Substitutions in an antibody Fv against a bacterial acetyltransferase domain

The target, a bacterial N-acetyltransferase domain-containing protein: MNHILPLRDYIDQIHNGKGYATAAVSLCLKKAFNEIGLHRVEAGVMPRNLPSIRVLEKVGFRHEGLAKTYLKINGTWEDHKIFAITAE

The starting Fv, heavy and light variable domains: VH: QVQLQQSGAELVRPGTSVKISCKASGYSFTYNLLGWVKQRPGHGLEWIGDITPYSGDTNYNEKFKGKATLTADTSSSTAYMQLSSLTSEDSAVYFCATTRILKTYWGQGTTLTVSS VL: DIQMTQSSSSFSVSLGDRTTITCKASEDVNNDLAWFQQKPGNAPRLLISGGSILQTGVPSRFSGSGSGKDYTLSITSLQTEDVATYYCQQIFSDSFTFGGGTKLEIK

In silico complex, binder last:
């Protein structure tokens, strides 16, 4: 866990912003891997959040599974697709 | 370490179909987006579409809907593009490409010649 | 589909000069824009992602700038190995359209 960054709050900011921030996720990964030295970055995204899923795909995240009832959002426990990318 | 190895050059007649392959190694093919690009002689690059091999989900450039069909075989780590109803305008070099950790990797290209 | 326009199809420039290549999108692409270099017989090479993010191994004489619909690739102190065709590409939409390309030649 010490080498893993949960990108969830950042992806939620992308969803709440004016547009998709593929460039911003890319910068975050560059910092995470090159400056901080993390090995792995994870993101959980609700399946219906197609714009965020597309951003993760464009950056090169891999889909690793479905986490059932992963987080409570607006009073409802929501499934999340789990994505990850690892340092080379 | 990431490699995309495309099938060899094709010489085909108009009106036929062709299937070009792109075999991936050195990364998780199943869970990563793979795209296709056309380049005609003396012309620029054209994005054809992409596929997510895990789900089979595709996105196409509108120009290539009905012309190109993208598929993937996760068991062999191979993506395919079928081009149908070939004309001389389909004569081009075709590349597959993927992005991993802020780097883009390209296949070597497959030259297609459609000649009567 | 979003149209990407590179207004010049070719430039002739002198070694050591600064040059710029422009790319205009038909819609705001929110910096989801990449620049590629391609030499004859080779696959394209990614230079700049996210409008301005220089890729590892790309010389620092390359830089990208712009926002919204208008983007620029700059090359300072042009070298002989920079003779190539340069393409912009947007990845904001689901159809990742390229510009028409700009060929750089040496005077």
């Amino acid at each position: 866990m010490n080498h893993i960054l949960p990108l969830r709050d950042y992806i939620d900011q992308i969803h709440n912003g004016k547009g998709y921030a593929t460039a911003a996720v890319s910068l975050c990964l560059k910092k995470a891997f090159n400056e901080i030295g993390l090995h792995r970055v994870e993101a959980g995204v609700m399946p219906r959040n197609l714009p965020s899923i597309r951003v993760l795909e464009k950056v090169g995240f891999r889909h690793e599974g479905l986490a059932k009832t992963y987080l409570k959002i607006n009073g409802t426990w929501e499934d999340h697709k789990i994505f990850a990318i690892t340092a080379e | 370490q990431v490699q995309l190895q495309q099938s060899g050059a094709e010489l085909v007649r108009p009106g036929t179909s062709v299937k070009i392959s792109c075999k991936a190694s050195g990364y998780s093919f199943t869970y990563n987006l793979l795209g296709w690009v056309k380049q005609r002689p003396g012309h620029g690059l054209e994005w054809i579409g992409d596929i997510t091999p895990y789900s089979g989900d595709t996105n196409y450039n509108e120009k290539f809907k009905g012309k190109a069909t993208l598929t993937a075989d996760t068991s062999s780590s191979t993506a395919y593009m079928q081009l149908s109803s070939l004309t001389s305008e389909d004569s081009a070099v075709y590349f597959c490409a993927t992005t991993r950790i802020l780097k883009t990797y390209w296949g070597q290209g497959t030259t297609l010649t459609v000649s009567s | 589909d979003i149209q990407m326009t590179q207004s010049s199809s070719s430039f002739s420039v002198s070694l050591g000069d600064r040059t710029t290549i422009t790319c205009k999108a038909s819609e705001d692409v929110n910096n989801d824009l990449a620049w590629f270099q391609q030499k004859p017989g080779n696959a394209p090479r990614l230079l700049i992602s996210g409008g301005s993010i220089l890729q590892t191994g790309v010389p620092s004489r390359f830089s990208g700038s712009g926002s919204g619909k208008d983007y620029t690739l700059s090359i300072t102190s042009l070298q002989t190995e920079d003779v190539a065709t340069y393409y912009c590409q947007q990845i904001f939409s689901d159809s990742f359209t390229f510009g028409g390309g700009t060929k750089l030649e040496i005077k």

The site spanned two helices, one carrying Thr22 to Phe33 and the other Leu50 to Val59, along with strands bearing Arg62, His63, Phe83 and Ile85. Numbering is sequential along each chain. Antibody residues are marked heavy or light, and unmarked residues belong to the target.

Nothing was measured in a lab: every structure was computed, and every effect was judged from a prediction. Each mutant was compared with the template, the best design up to that point, beginning with the starting Fv.

1. Heavy Ile101Asn/Lys103His, both in CDR-H3, was predicted to leave binding about the same. Heavy Ile101 had rested against Ile85, Ala87 and Glu88. The asparagine kept two of those partners and formed hydrogen bonds to Glu88 and the Thr86 backbone, perhaps an even trade of hydrophobic contact for polar. Heavy position 103 made no lasting contact with either side chain. The template was kept.

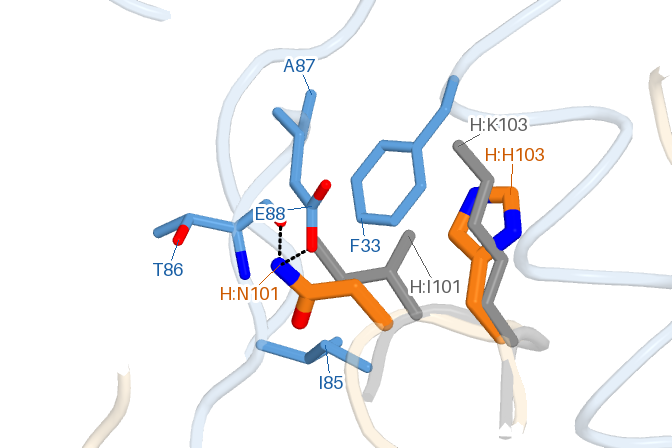
Heavy Ile101Asn/Lys103His with Phe33 and Ile85 to Glu88, showing old side chains in gray, new ones in orange and target residues in blue. These views use one predicted model apiece and draw its polar contacts as dashes; the text counts only contacts that most of the models share.

2. Heavy Tyr105Met, also in CDR-H3, had little predicted effect on binding. The tyrosine had only grazed Glu88, so there was probably little to lose. The mutant could not be placed reliably on the target, leaving the methionine's contacts unknown, and it was not carried forward.

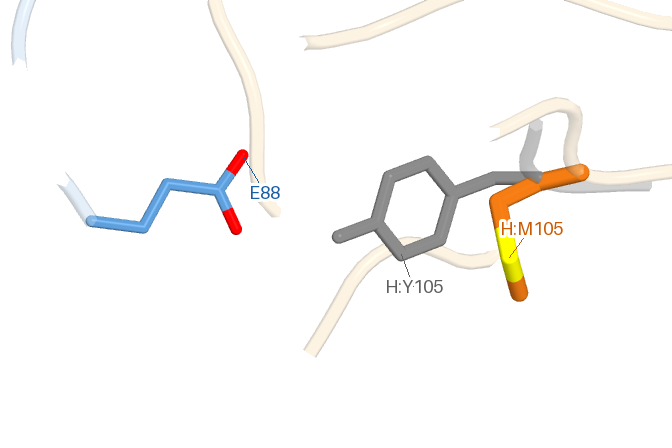
Heavy Tyr105Met with Glu88.

3. Light Ile91Tyr/Phe92His, in CDR-L3, was predicted to boost binding and became the template. The local contacts did not explain why: light position 91 still lay against Thr22, and both backbones still hydrogen-bonded to Lys58. Farther off, heavy Arg100 gained contacts with Ile85 and Thr86, and heavy Ile101 a backbone hydrogen bond with Val59, while contacts with His63, Glu88 and Lys30 were lost. The pair may have subtly reseated the Fv.

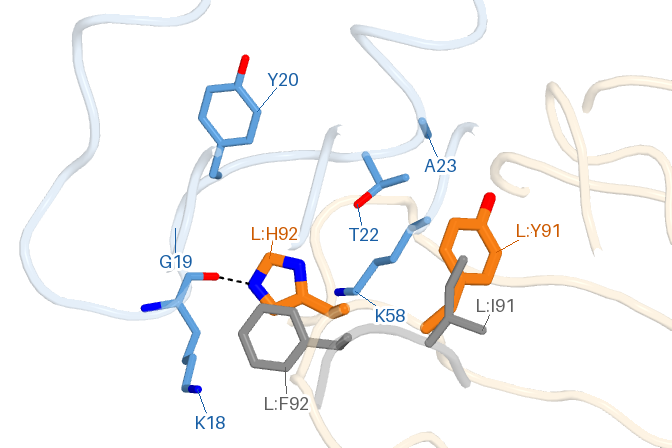
Light Ile91Tyr/Phe92His with Gly19, Tyr20, Thr22, Ala23 and Lys58.

4. Light Ser93Asp was predicted to diminish binding, so the template stood. An acid near Lys58 might seem attractive, but the serine had bonded to that lysine through its backbone, and the aspartate only brushed it. Neighboring light Asp94 also lost its backbone hydrogen bond to Arg54. Two adjacent carboxylates may have disturbed this stretch of CDR-L3.

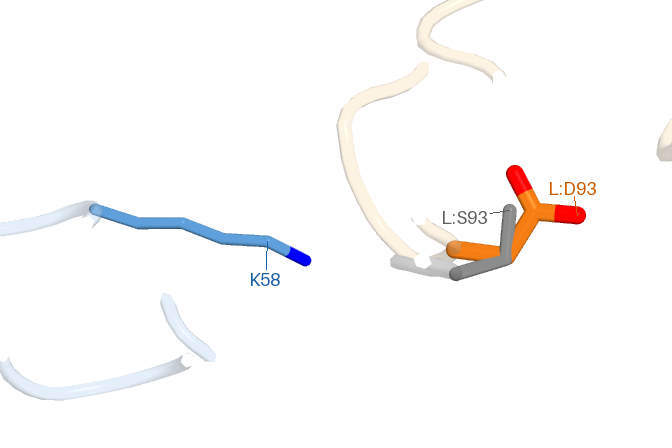
Light Ser93Asp with Lys58.

5. Light Asn31Tyr/Phe96Ala was predicted to diminish binding sharply and was dropped. Light Asn31, in CDR-L1, had hardly reached Ala23, whereas light Phe96, in CDR-L3, had pressed against Lys58. The mutant gave no dependable pose. Loss of the ring was the likelier cause, although this pair could not separate the two substitutions.

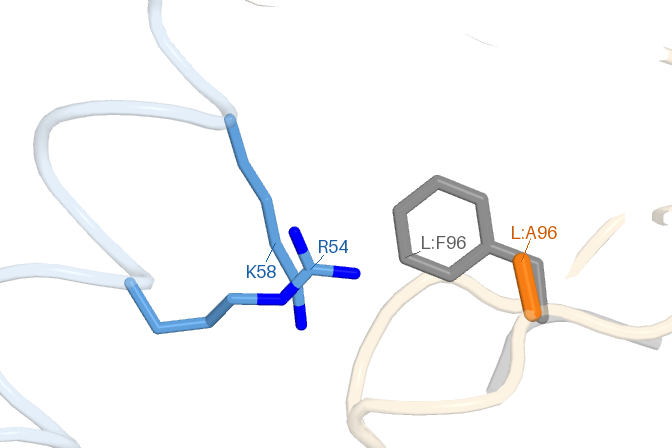
Light Phe96Ala with Arg54 and Lys58.

6. With light Phe96Lys alone, the prediction was again greatly diminished binding, and the template remained. No reliable pose emerged. An aromatic ring can lie along the hydrocarbon part of a lysine such as Lys58. The substitution removed that surface and put a positive charge near both Lys58 and Arg54, which probably made matters worse.

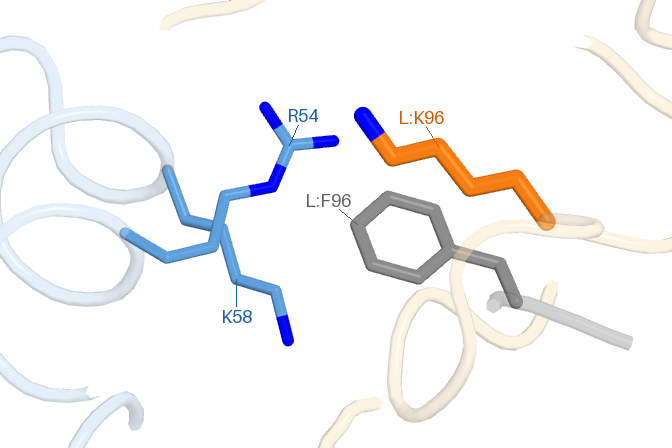
Light Phe96Lys with Arg54 and Lys58.

7. Light Asp32Ser, in CDR-L1, was predicted to diminish binding severely and was set aside. The aspartate had touched Ala21 and Thr22 and hydrogen-bonded to the backbone of Thr22 and Ala23. At the start of a helix, backbone NH groups lack partners, and a carboxylate caps them well. Serine, shorter and neutral, presumably could not do the same job here, though the pose was too uncertain to show it.

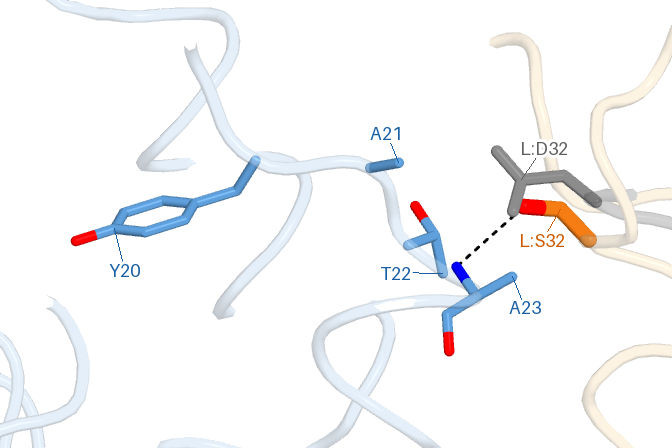
Light Asp32Ser with Tyr20, Ala21, Thr22 and Ala23.

8. For heavy Tyr31Phe/Asp50Arg, binding was predicted to diminish steeply, and the template was retained. Heavy Tyr31, in CDR-H1, had leaned on Arg62, and heavy Asp50, in CDR-H2, had formed a salt bridge with Arg54. The mutant had no trustworthy pose. Reversing the charge opposite Arg54 seemed more damaging than removing a hydroxyl, but that was an inference from chemistry.

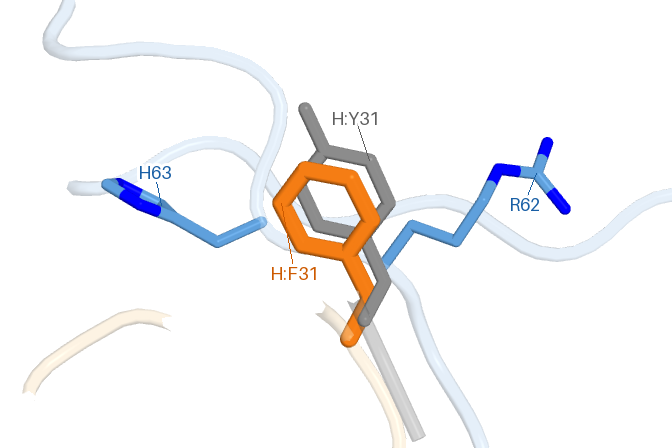
Heavy Tyr31Phe with Arg62 and His63.

9. Heavy Tyr31Phe/Ile101Phe was predicted to diminish binding and was not kept. Heavy Phe31 touched His63 as well as Arg62. Heavy Phe101 retained the isoleucine's contacts with Lys30, Phe33, Ile85 and Val59, and added Leu29. Light Phe96 also reached Arg54, but heavy Arg100 let go of Ile85 and Thr86, so the contacts gave no clear explanation. The milder loss here, with heavy Tyr31Phe again present, pointed toward the charge reversal as the main problem in mutant 8.

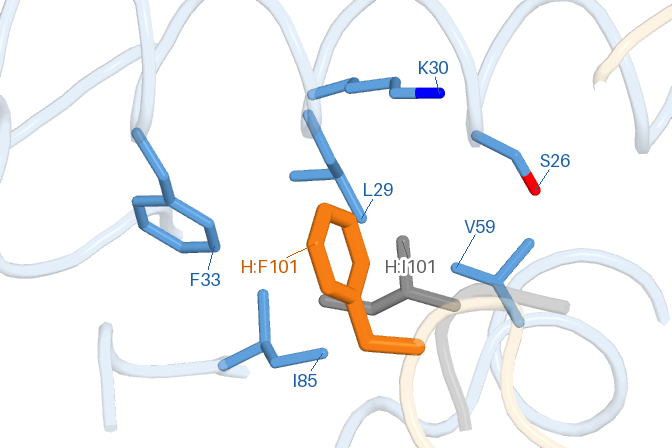
Heavy Tyr31Phe/Ile101Phe at position 101, with Leu29, Lys30, Phe33, Val59 and Ile85.

10. Heavy Asn32Gln with light Asp32Gly was predicted to diminish binding greatly, leaving the template in place. Heavy Asn32, in CDR-H1, had only skimmed Gly60, while light Asp32 had capped the helix at Thr22. No reliable pose was found. Glycine has no side chain to offer that helix, so the result agreed with mutant 7, though the glutamine may have contributed.

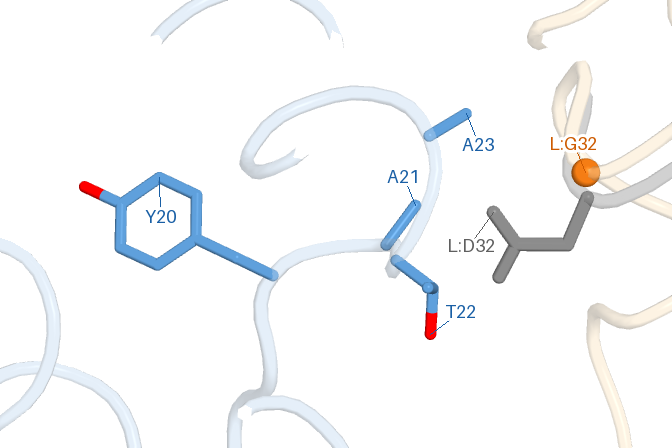
Light Asp32Gly with Tyr20, Ala21, Thr22 and Ala23.

11. Heavy Thr99Ile with light Phe96Leu was predicted to diminish binding and was discarded. Both original residues had faced Lys58, the CDR-H3 threonine marginally and the phenylalanine closely. The new contacts could not be determined. The drop was smaller than with alanine or lysine at light position 96, suggesting that leucine partly replaced the ring, although the second substitution clouded the comparison.

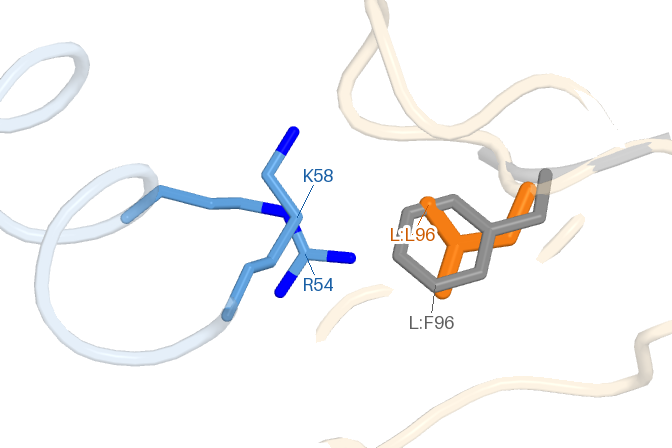
Light Phe96Leu with Arg54 and Lys58.

12. Heavy Tyr31Asp was predicted to boost binding, and this mutant became the template. Like the tyrosine, the aspartate lay against Arg62. No salt bridge appeared, but a negative charge beside an arginine may still have helped. Heavy Asn32 gained a hydrogen bond to the Gly60 backbone, heavy Ile101 reached Glu88 and heavy Leu102 reached Leu29, while heavy Arg100 lost contacts along the target's tail.

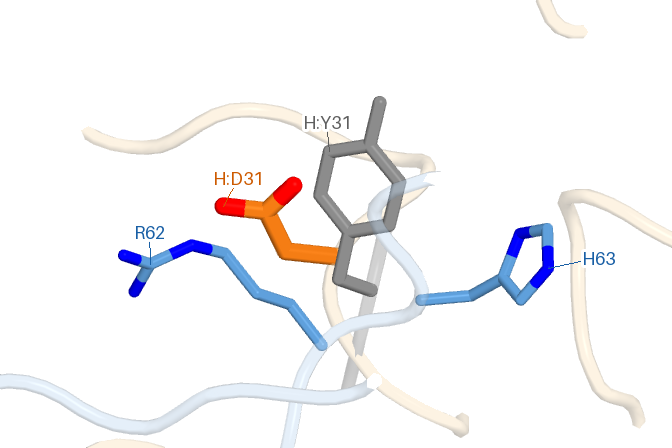
Heavy Tyr31Asp with Arg62 and His63.

13. Heavy Asn32His/Thr52Ala brought a predicted boost in binding and was carried forward. Heavy His32 preserved the hydrogen bond to the Gly60 backbone. In CDR-H2, the alanine gave up the threonine's hydrogen bond to Glu57, but heavy Tyr54 took over, bonding to Glu57 and settling against it and Phe83. The smaller residue may have made room for that ring, although neither substitution was tested alone. The newly gained Glu88 and Leu29 contacts disappeared.

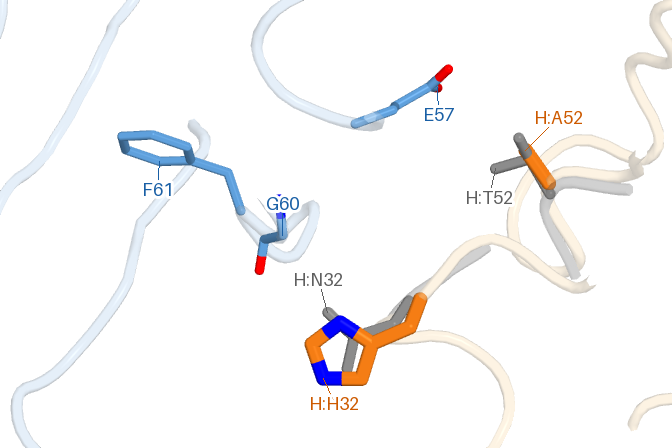
Heavy Asn32His/Thr52Ala with Glu57, Gly60 and Phe61.

14. Light Phe96Tyr left predicted binding essentially unchanged, and the template kept its phenylalanine. The tyrosine lay against Lys58 just as before. Light Asp94 gained a salt bridge to Lys58 but lost its backbone bond to Arg54, among other small exchanges. This was the first replacement tolerated here and the first to keep a ring, suggesting that the aromatic surface mattered.

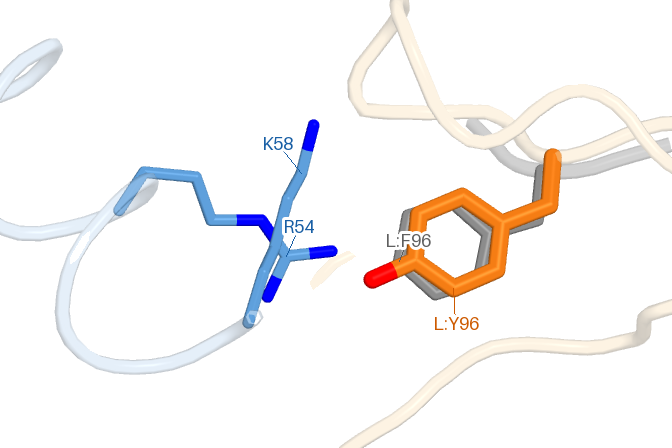
Light Phe96Tyr with Arg54 and Lys58.

15. Heavy Tyr54Leu/Leu102Asn with light Phe96Gly was predicted to diminish binding drastically and was rejected. Heavy Tyr54 had bonded to Glu57 and contacted His63 and Phe83, whereas the leucine merely grazed His63. Light Gly96 no longer held Lys58. Heavy position 102 was peripheral with either residue. Removing two interface rings probably accounted for the loss, in unknown proportions.

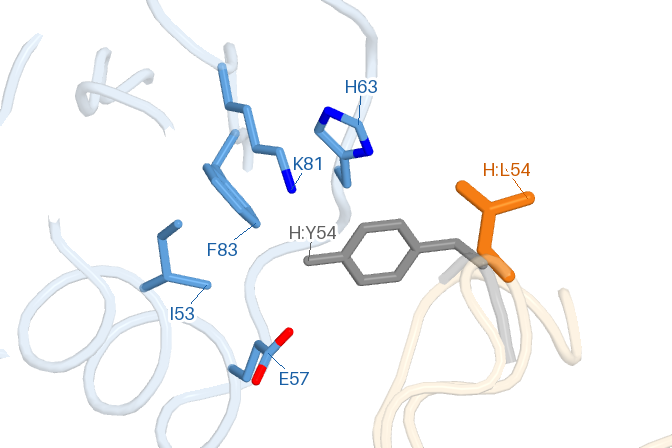
Heavy Tyr54Leu with Ile53, Glu57, His63, Lys81 and Phe83.

16. For heavy Asp31Gln with light Asp32Asn, the prediction was strongly diminished binding, so the template stayed. Heavy Gln31 remained against Arg62 and added a backbone hydrogen bond with His63. Light Asn32 still touched Thr22 but bonded to the Gly19 backbone in place of the helix. Polar links to Gly60, Glu88 and Lys58 were lost elsewhere. Asparagine nearly matches aspartate in shape, so the helix cap probably relied on charge, though the acid beside Arg62 had gone too.

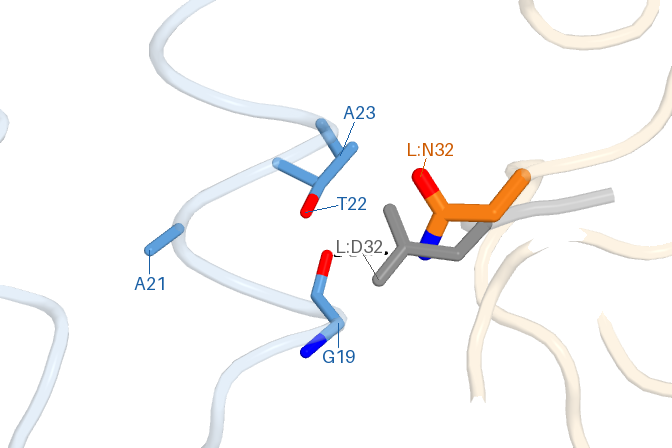
Light Asp32Asn with Gly19, Ala21, Thr22 and Ala23.

17. Heavy Ile101Tyr with light Gly50Ala/Asp94Trp was predicted to boost binding and became the template. Heavy Ile101 had been left with only a backbone bond to Lys58. The tyrosine lay against Leu29, Phe33 and Ile85 and hydrogen-bonded to the Lys30 backbone, a bond not seen with phenylalanine in mutant 9. In CDR-L2, light Ala50 closed on Ala23, which glycine had scarcely reached. Light Trp94 gave up a salt bridge to Arg54 but kept the backbone bond and covered Leu50, Pro51 and Arg54. Added hydrophobic contact plausibly outweighed the losses, which included the bond from light Ser93 to Lys58, but no single substitution could be credited.

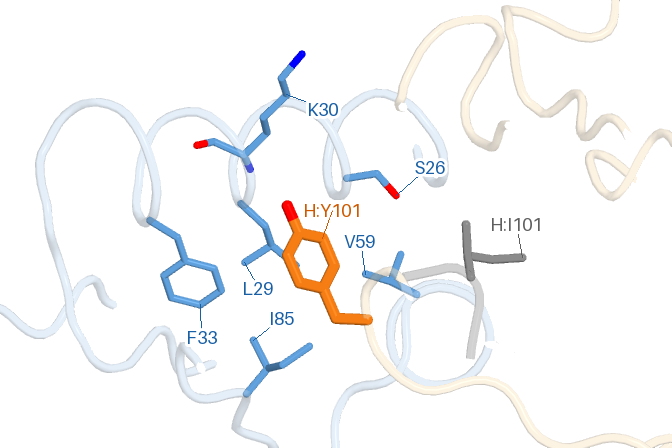
Heavy Ile101Tyr with Leu29, Lys30, Phe33, Val59 and Ile85, the old binder laid onto the new pose.

18. Heavy Leu33Pro with light Asp32Tyr was predicted to diminish binding heavily and was not adopted. Heavy Leu33, in CDR-H1, had rested on Glu57 and Lys58, and light Asp32 had still bonded to the Ala23 backbone. The mutant could not be placed with confidence. Proline may have distorted its loop, while tyrosine put a bulky neutral ring where the helix cap had been. Either could have been enough.

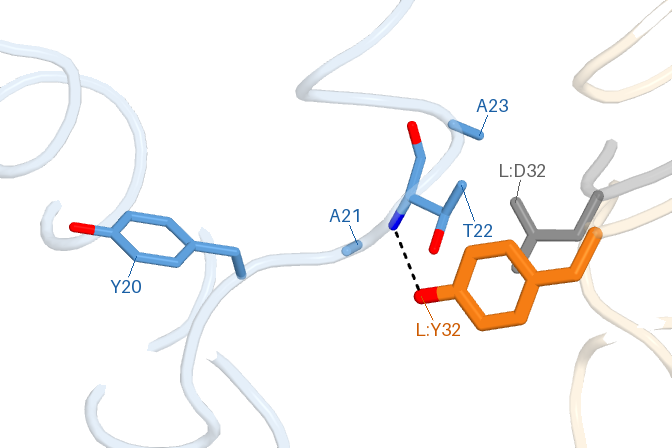
Light Asp32Tyr with Tyr20, Ala21, Thr22 and Ala23.

The best design was mutant 17, which carried heavy Tyr31Asp/Asn32His/Thr52Ala/Ile101Tyr and light Gly50Ala/Ile91Tyr/Phe92His/Asp94Trp. Together these were predicted to boost binding greatly over the starting Fv, and the interface was modelled with confidence.

The final Fv: VH: QVQLQQSGAELVRPGTSVKISCKASGYSFTDHLLGWVKQRPGHGLEWIGDIAPYSGDTNYNEKFKGKATLTADTSSSTAYMQLSSLTSEDSAVYFCATTRYLKTYWGQGTTLTVSS VL: DIQMTQSSSSFSVSLGDRTTITCKASEDVNNDLAWFQQKPGNAPRLLISAGSILQTGVPSRFSGSGSGKDYTLSITSLQTEDVATYYCQQYHSWSFTFGGGTKLEIK

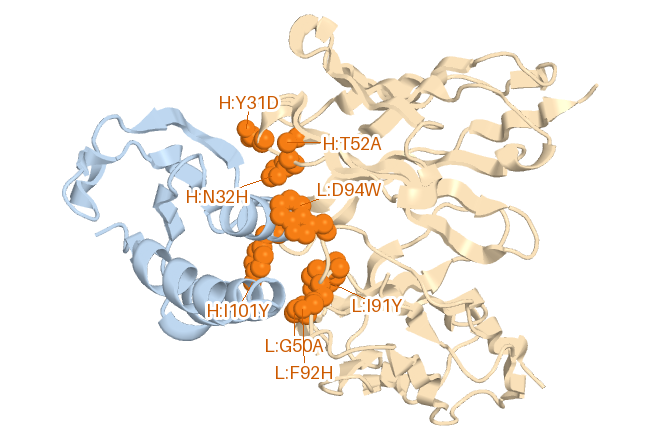
The whole final complex, with the target in pale blue, the binder in pale orange and side chains that differ from the start as orange spheres.

For this target, the predictions most clearly favored aspartate at light position 32, capping the helix at Thr22 and Ala23, and phenylalanine or tyrosine at light position 96, against Lys58. Single substitutions supported both preferences. They also favored acids facing the arginines: heavy Asp31 beside Arg62 and, on less direct evidence, heavy Asp50 opposite Arg54.

Around those anchors, the favored design spread large rings over exposed hydrophobic surface: heavy Tyr101 on Leu29, Phe33 and Ile85, light Trp94 on Leu50 and Pro51, and heavy Tyr54 on His63 and Phe83, with a hydrogen bond to Glu57. Light Tyr91 lay on Thr22, heavy His32 bonded to Gly60, and heavy position 52 and light position 50 held small alanines. These preferences came from combined substitutions and were less certain individually.

The predictions argued against neutral residues at light position 32, nonaromatic residues at light position 96, positive charges facing Arg54 or Lys58, and aspartate at light position 93. Charge and bulk alone were poor guides: each appeared to help only where the side chain suited the particular patch of target in front of it.